# Stepwise replacements in a nanobody against a hybrid sensory kinase

The target was the archaeal protein annotated as "hybrid sensory kinase in two-component regulatory system with RcsB and YojN", or possibly one domain of it.

Target sequence: MLAGLDLNILLAEDNPINRKIALIALKKLGLKADTAENGQEVLVAMEEHHYDLVLMDIQMPEMDGIEATKNIRKRWSRGPKIIVITSIEAEMCRDLCYDAGADDYLNKPVKTDELGAAIERNMCDIGLHSAANAQALYV

Starting nanobody, numbered sequentially along the chain: EVQLVESGGGLVQPGGSLRLSCAASGGTGGILAMGWFRQAPGKEREFVAAILSRSRITAYADSVKGRFTISADNSKNTAYLQMNSLKPEDTAVYYCAKLDYSGDEDWGQGTLVTVSS

The two are predicted to dock like this:
Amino acid sequence: MLAGLDLNILLAEDNPINRKIALIALKKLGLKADTAENGQEVLVAMEEHHYDLVLMDIQMPEMDGIEATKNIRKRWSRGPKIIVITSIEAEMCRDLCYDAGADDYLNKPVKTDELGAAIERNMCDIGLHSAANAQALYV
Amino acid sequence: EVQLVESGGGLVQPGGSLRLSCAASGGTGGILAMGWFRQAPGKEREFVAAILSRSRITAYADSVKGRFTISADNSKNTAYLQMNSLKPEDTAVYYCAKLDYSGDEDWGQGTLVTVSS
């Protein structure tokens, strides 16, 4: 489905178990990611590399994912798609994330099919599904 | 045990102002955010405003932008909602909510705001 795409992905997650789970899910989709362990590391990574997608945890030390998202939107006018991944289900958190500029929101634990679906719907602007959406890919 | 104590609700004329307060006590985690929701009679509860404790980043529902201002005093674990230019459609029970870094969410009992001539 997403296998073979050359997407530059940054995974922001400070918990090593959750990081491993997310990396395994990405690998099952045929994708790879660089990693960051807090919001400040995300900003540093974005200064040094181009990313199409950031998978952003909220609960990180130093700078949380909401603050990082807001800073990305302030600093990069055509920044990456940002999918928030968190164990927090509170509606206030969702509202804060979207207002900060997140494009999507997923709950932990990260499941491969849900992650794949979220990536696909957010990457449609690069043409992956626009032609295919009309006729065939979901047959 | 977390307790949220709301105050400041009441009856006000259209165009008037009210300031809601919510003091949080108890709990075992640091506060990530505090915020306000409201529920009008016969309607679902809706988001009003929230503020992150550390970064002070705020979010507002479109219906209140420019009229309502959320603030917080972290030393008192208290959030405030300054409501200006009140309209009859702002009539609702206003609920304070606290979200900590563990993901635990706590709610106040609500305070009634009535905007009526």
């Amino acid at each position: 489905m997403l296998a073979g795409l050359d997407l530059n992905i940054l995974l922001a997650e400070d918990n090593p178990i959750n990081r491993k789970i997310a990396l395994i899910a990405l690998k099952k989709l045929g994708l790879k990611a660089d990693t960051a362990e807090n919001g400040q590391e995300v900003l540093v990574a974005m200064e040094e590399h181009h990313y199409d997608l950031v998978l952003m945890d909220i609960q990180m030390p130093e700078m949380d994912g909401i603050e990082a998202t807001k800073n990305i939107r302030k600093r990069w006018s055509r920044g990456p798609k940002i999918i928030v991944i968190t164990s927090i289900e509170a509606e206030m958190c969702r509202d804060l994330c979207y207002d900060a500029g997140a494009d999507d929101y997923l709950n932990k634990p990260v499941k491969t099919d849900e992650l794949g679906a979220a990536i696909e719907r957010n990457m449609c602007d690069i043409g992956l599904h626009s032609a295919a959406n009309a006729q065939a890919l979901y047959v | 045990e977390v307790q949220l104590v709301e105050s400041g609700g009441g009856l006000v004329q259209p165009g008037g102002s009210l300031r809601l307060s919510c003091a949080a006590s108890g709990g075992t985690g640091g506060i990530l955010a505090m915020g306000w929701f409201r529920q009008a009679p016969g309607k679902e509860r809706e988001f009003v405003a929230a503020i992150l404790s550390r970064s002070r980043i705020t979010a507002y529902a479109d219906s209140v932008k420019g009229r309502f201002t959320i603030s917080a005093d972290n030393s008192k674990n208290t959030a405030y909602l300054q409501m200006n230019s009140l309209k009859p459609e702002d009539t609702a029970v206003y609920y304070c909510a606290k979200l900590d870094y563990s993901g635990d969410e706590d709610w106040g009992q609500g305070t009634l705001v009535t905007v009526s001539s």

All structures and outcomes here were computed from models of the binding interface, and none was measured.

Step 1. With A33M in place, the target was predicted to be engaged worse than by the working design, at this point the starting nanobody. A33, in the binder's CDR1, had only grazed the target's helical residues M92 and L96. Methionine is a reasonable chemical match for these greasy neighbors, but it is much longer than alanine, and the variant could not be placed reliably on the target. Crowding was a possible cause, though there were no trustworthy new contacts to confirm it. A33 stayed.

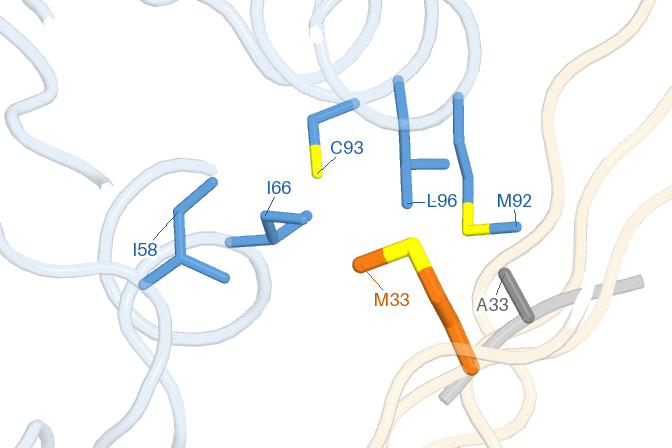
A33M near the target's I58, I66, M92, C93 and L96, with the old side chain in gray, the new one in orange and target residues in blue. Dashes in these pictures mark polar contacts in a single prediction; the text follows the consensus of the predictions, so the two can differ.

Step 2. All told, the I57V variant was predicted to bind the target more weakly than the working design. I57, in the binder's CDR2, had rested against E67 and K70 on a target helix. Valine keeps the branched, nonpolar character of isoleucine with one carbon fewer, yet the modelled complex became uncertain. The contacts did not explain why so mild a change mattered in this setting, and it was set aside.

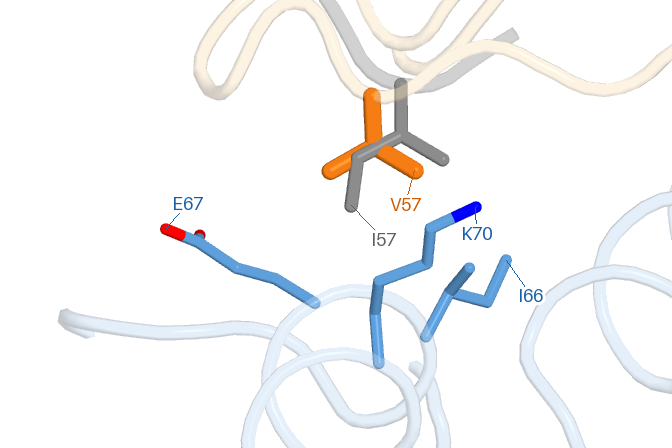
I57V beside the target's I66, E67 and K70.

Step 3. Variant R54K brought a predicted loss of affinity. The binder's R54, also in CDR2, had made only glancing contact with E62 in a target loop. Lysine preserves the positive charge that suits an acidic neighbor, but it has less reach and fewer ways to donate hydrogen bonds. No dependable binding arrangement emerged, which suggested that charge alone was not enough here. Arginine was retained.

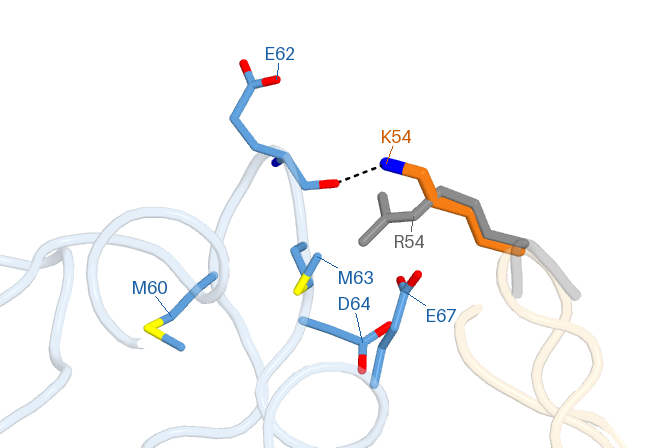
R54K with the target's M60, E62, M63, D64 and E67.

Step 4. With R54N in place, the model had the target engaged less well than by the working design. Asparagine can still form hydrogen bonds, but it is neutral and far shorter than the arginine that had brushed the target's E62. Its contacts could not be read, because the nanobody's position was again unsettled. A small polar group did not appear to stand in for arginine, and the replacement was dropped.

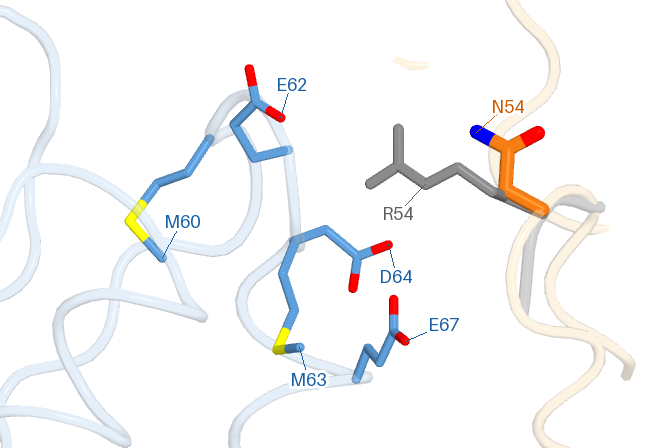
R54N with the target's M60, E62, M63, D64 and E67.

Step 5. Overall, the A50D variant was expected to bind more weakly than the working design. The methyl group of the binder's A50, in CDR2, had sat against the target's M92 and L96. Aspartate brought a negative charge to that nonpolar spot, and the prediction gave no clear placement. Burying a carboxylate without a partner costs it favorable interactions with water, a plausible reason for the result. A50 was kept.

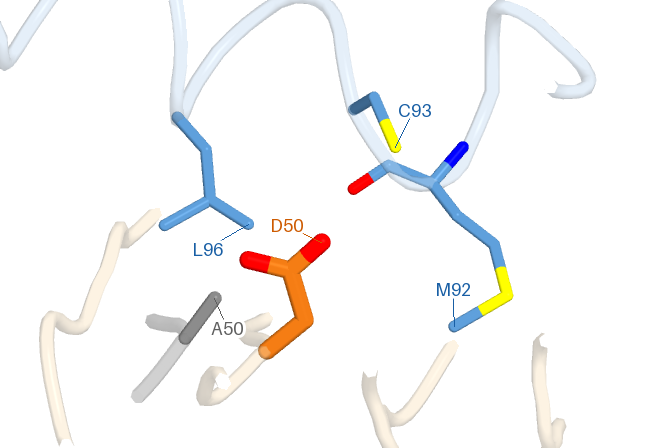
A50D facing the target's M92, C93 and L96.

Step 6. For T58W, the computed affinity fell. T58 in the binder's CDR2 had been at the margin of the interface, just skimming the target's D99. Tryptophan swapped a small polar side chain for a bulky aromatic one, and left the docking in doubt. It may have disturbed the neighboring binder residues I57 and A59, which both touched the target, but the contacts gave no direct explanation. The working design was unchanged.

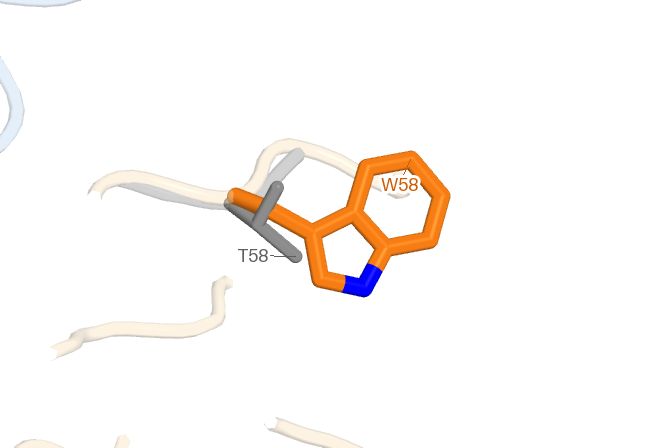
T58W, with the variant laid onto the earlier design's pose and no target residue close enough to be drawn.

Step 7. With R54G in place, predicted engagement of the target was poorer than with the working design. Glycine removed the side chain that had approached the target's E62 and gave the binder's backbone more freedom. As with lysine and asparagine, no convincing complex resulted. Together, these variants suggested that arginine's long, charged side chain mattered more than its faint contact implied, so it stayed.

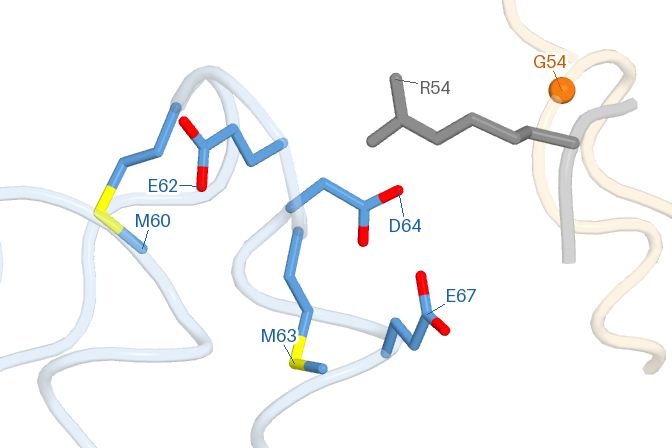
R54G with the target's M60, E62, M63, D64 and E67.

Step 8. All told, the L52A variant was predicted to bind the target far more strongly, and it became the working design. The binder's L52, in CDR2, had leaned on the target's I66, whereas the smaller alanine lay against the target's L96. The effects spread well beyond this position. The binder's R54 formed a salt bridge with the target's E67, while binder residues L32 and F47 picked up the target's I58 and M92, respectively. In exchange, the binder's F37 lost touch with the target's E91, and its I57 left the target's E67. The likeliest reading was that leucine had been propping the surfaces apart, and that trimming it let the nanobody settle into a better fit.

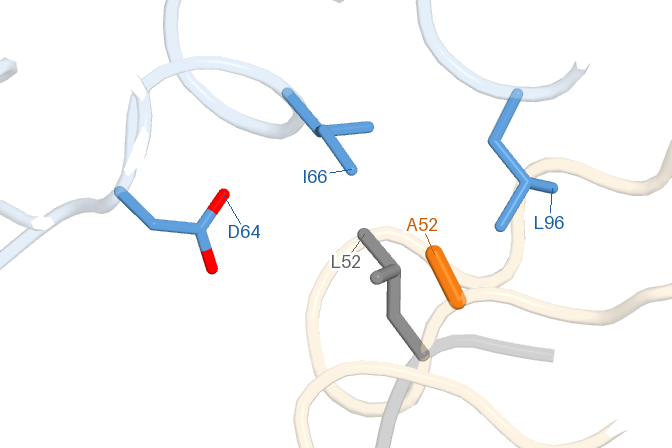
L52A among the target's D64, I66 and L96.

Step 9. Variant A33M, now made on top of L52A, showed a large predicted loss of affinity. This time its contacts could be read. Where the binder's A33 had scarcely reached the target's M92 and L96, methionine pressed against both and against C93. However, the binder's A52 came away from the target's L96, and the binder's L99, in CDR3, came away from the target's M92. Methionine seemed to win its contacts by displacing its neighbors from the same patch, and it was not carried forward.

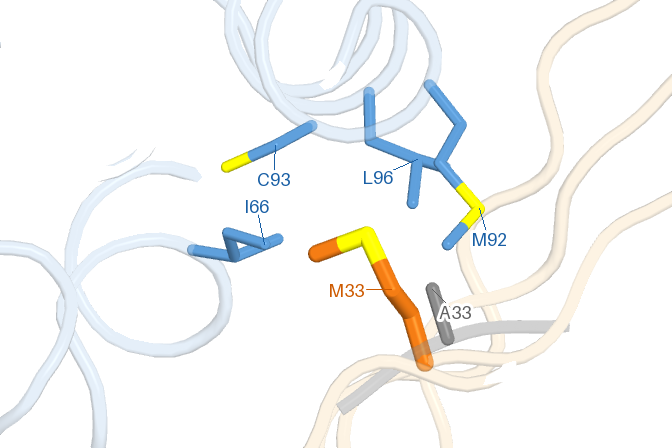
A33M against the target's I66, M92, C93 and L96.

Step 10. With I57V added to L52A, the target was predicted to be engaged better than by the working design. After step 8, the binder's I57 had been touching the target's K70, D99 and A100. Valine kept all of these and also reached the target's I66 and L96, while the binder's A52 gained contact with I66. The shorter side chain apparently nestled closer to the target's nonpolar helical surface. Since the same replacement had been unfavorable in step 2, its value seemed to depend on the fit created by alanine at position 52. The working design now carried L52A+I57V.

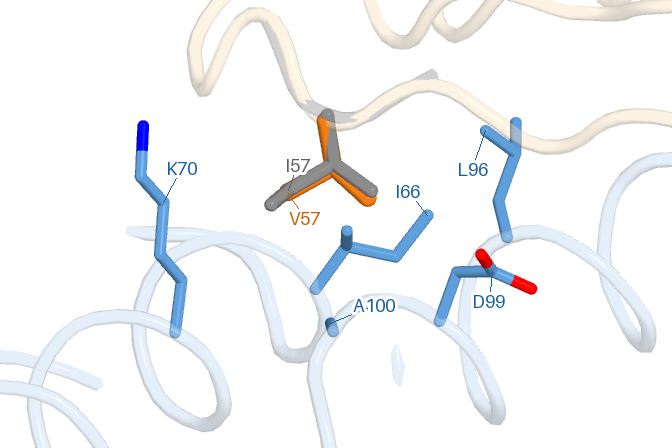
I57V among the target's I66, K70, L96, D99 and A100.

Step 11. On balance, the L99V variant was expected to bind about as strongly as the working design. The binder's L99 had spanned the target's I88, A90, M92 and C93. The shorter valine held on to helical M92 and C93 but no longer reached I88 and A90 in the loop. Elsewhere, the binder's F37 regained the target's E91, and its S102 made a backbone hydrogen bond to the target's Q59. These gains may have offset the losses. With no clear advantage to valine, leucine remained.

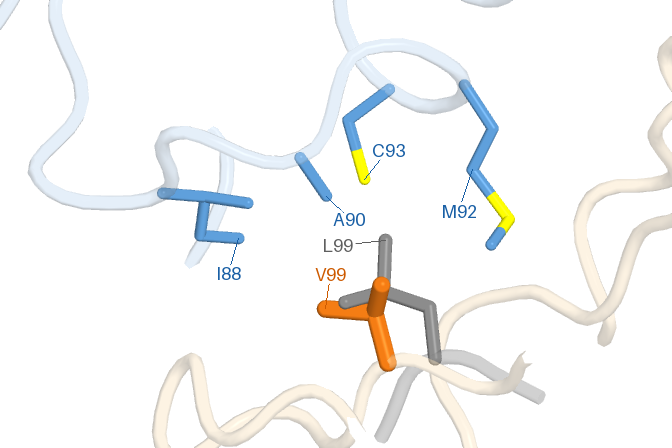
L99V beside the target's I88, A90, M92 and C93.

Step 12. G29Y left the predicted affinity roughly level. Neither glycine nor tyrosine at this spot in the binder's CDR1 made lasting contact with the target. The only shift was in CDR3, where the binder's E105 moved from the target's A90 to M92. An aromatic ring can bury a good deal of surface, but this one apparently had no partner within reach. It was not adopted.

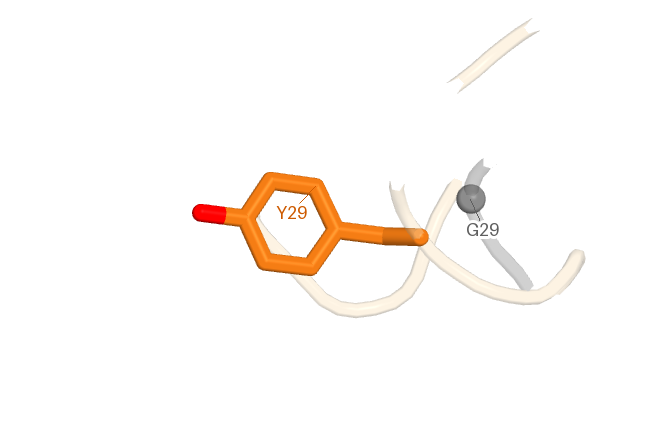
G29Y, with no target residue close enough to be drawn.

Step 13. With A33M added to L52A+I57V, the target was again predicted to be engaged worse than by the working design. As in step 9, alanine's light touch on the target's M92 and L96 gave way to methionine lying against M92, C93 and L96. The cost fell on the binder's CDR3, where L99 lost the target's M92 and C93, and E105 lost the target's A90. Methionine had now been unfavorable in three backgrounds, consistent with a space that neighboring side chains already filled. A33 stayed.

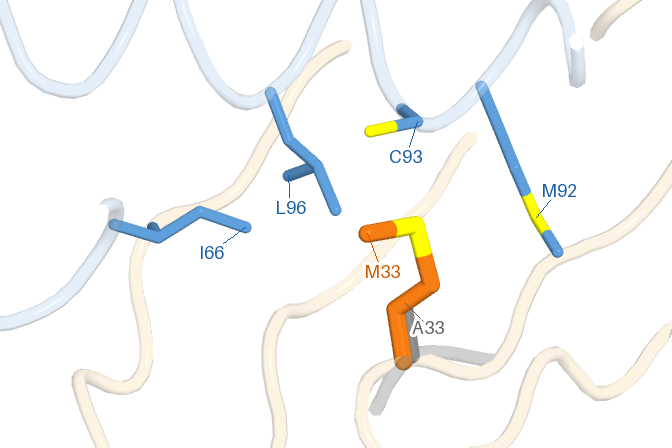
A33M against the target's I66, M92, C93 and L96.

Step 14. All told, the R56G variant was modelled as binding much like the working design. The binder's R56, in CDR2, had no persistent contact with the target, and glycine had none either. The rest of the interface held steady. Unlike nearby R54, this arginine seemed to contribute little, so belonging to a contacting loop did not by itself make a residue important. The replacement offered no gain and was left out.

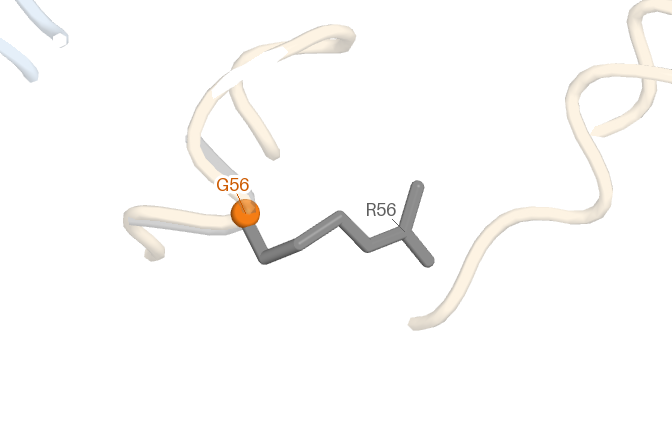
R56G, with no target residue close enough to be drawn.

Step 15. Variant Y101F gave a predicted drop in affinity. The binder's Y101, in CDR3, had rested on and hydrogen-bonded to the target's D64, while also making a backbone hydrogen bond to the target's Q59. Phenylalanine, which lacks only the hydroxyl, kept the backbone bond and the ring contact but lost the hydrogen bond to D64. The binder's L32 gained contact with the target's D64 and I66, and its A59 lost the target's D99. The hydroxyl's bond to the acidic loop was probably worth more than the extra packing, and tyrosine was retained.

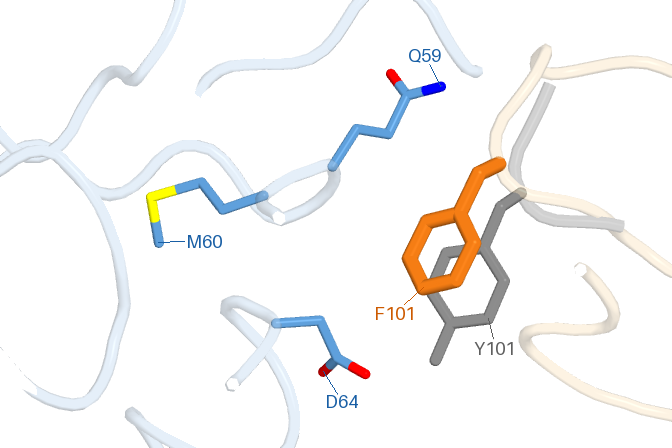
Y101F with the target's Q59, M60 and D64.

The best design overall was L52A+I57V, which had a confidently modelled interface and was predicted to bind far better than the starting nanobody.

Final sequence: EVQLVESGGGLVQPGGSLRLSCAASGGTGGILAMGWFRQAPGKEREFVAAIASRSRVTAYADSVKGRFTISADNSKNTAYLQMNSLKPEDTAVYYCAKLDYSGDEDWGQGTLVTVSS

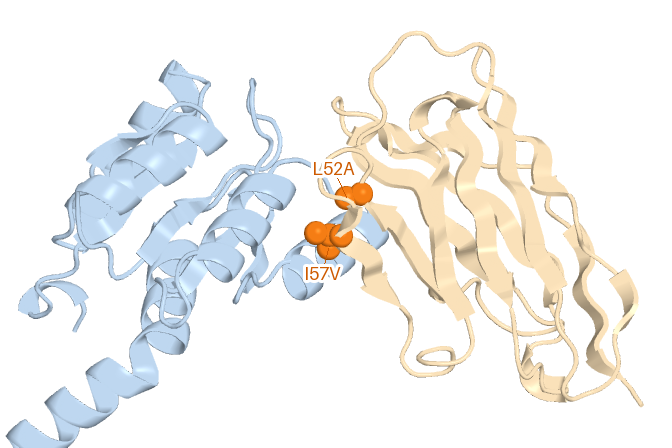
The whole final complex, with the target in pale blue, the binder in pale orange and the side chains that differ from the start as orange spheres.

For this target, the predictions favored compact, nonpolar side chains over the helical surface around I66, M92 and L96. On the binder, that meant alanine at positions 33, 50 and 52, and valine at 57 once position 52 was small. The binder's framework residues F37 and F47 also covered the target's M92, its A59 met the target's D95, L96 and D99, and its L32 met the target's I58. Binder position 99 accepted either leucine or valine against the target's M92 and C93.

At the polar edge, the models favored specific partners for acidic residues. The binder's R54 paired with the target's E67 and bonded to the backbone of E62, its Y101 bonded to the target's D64 and Q59, and its S55 made a backbone hydrogen bond to the target's K70. The changes tried at binder positions 29 and 56 made little difference. The predictions argued against methionine at 33, aspartate at 50, tryptophan at 58, giving up arginine at 54 and removing the hydroxyl at 101. They favored a binder with small enough side chains to sit close to the nonpolar patch, while keeping its polar bonds around the rim.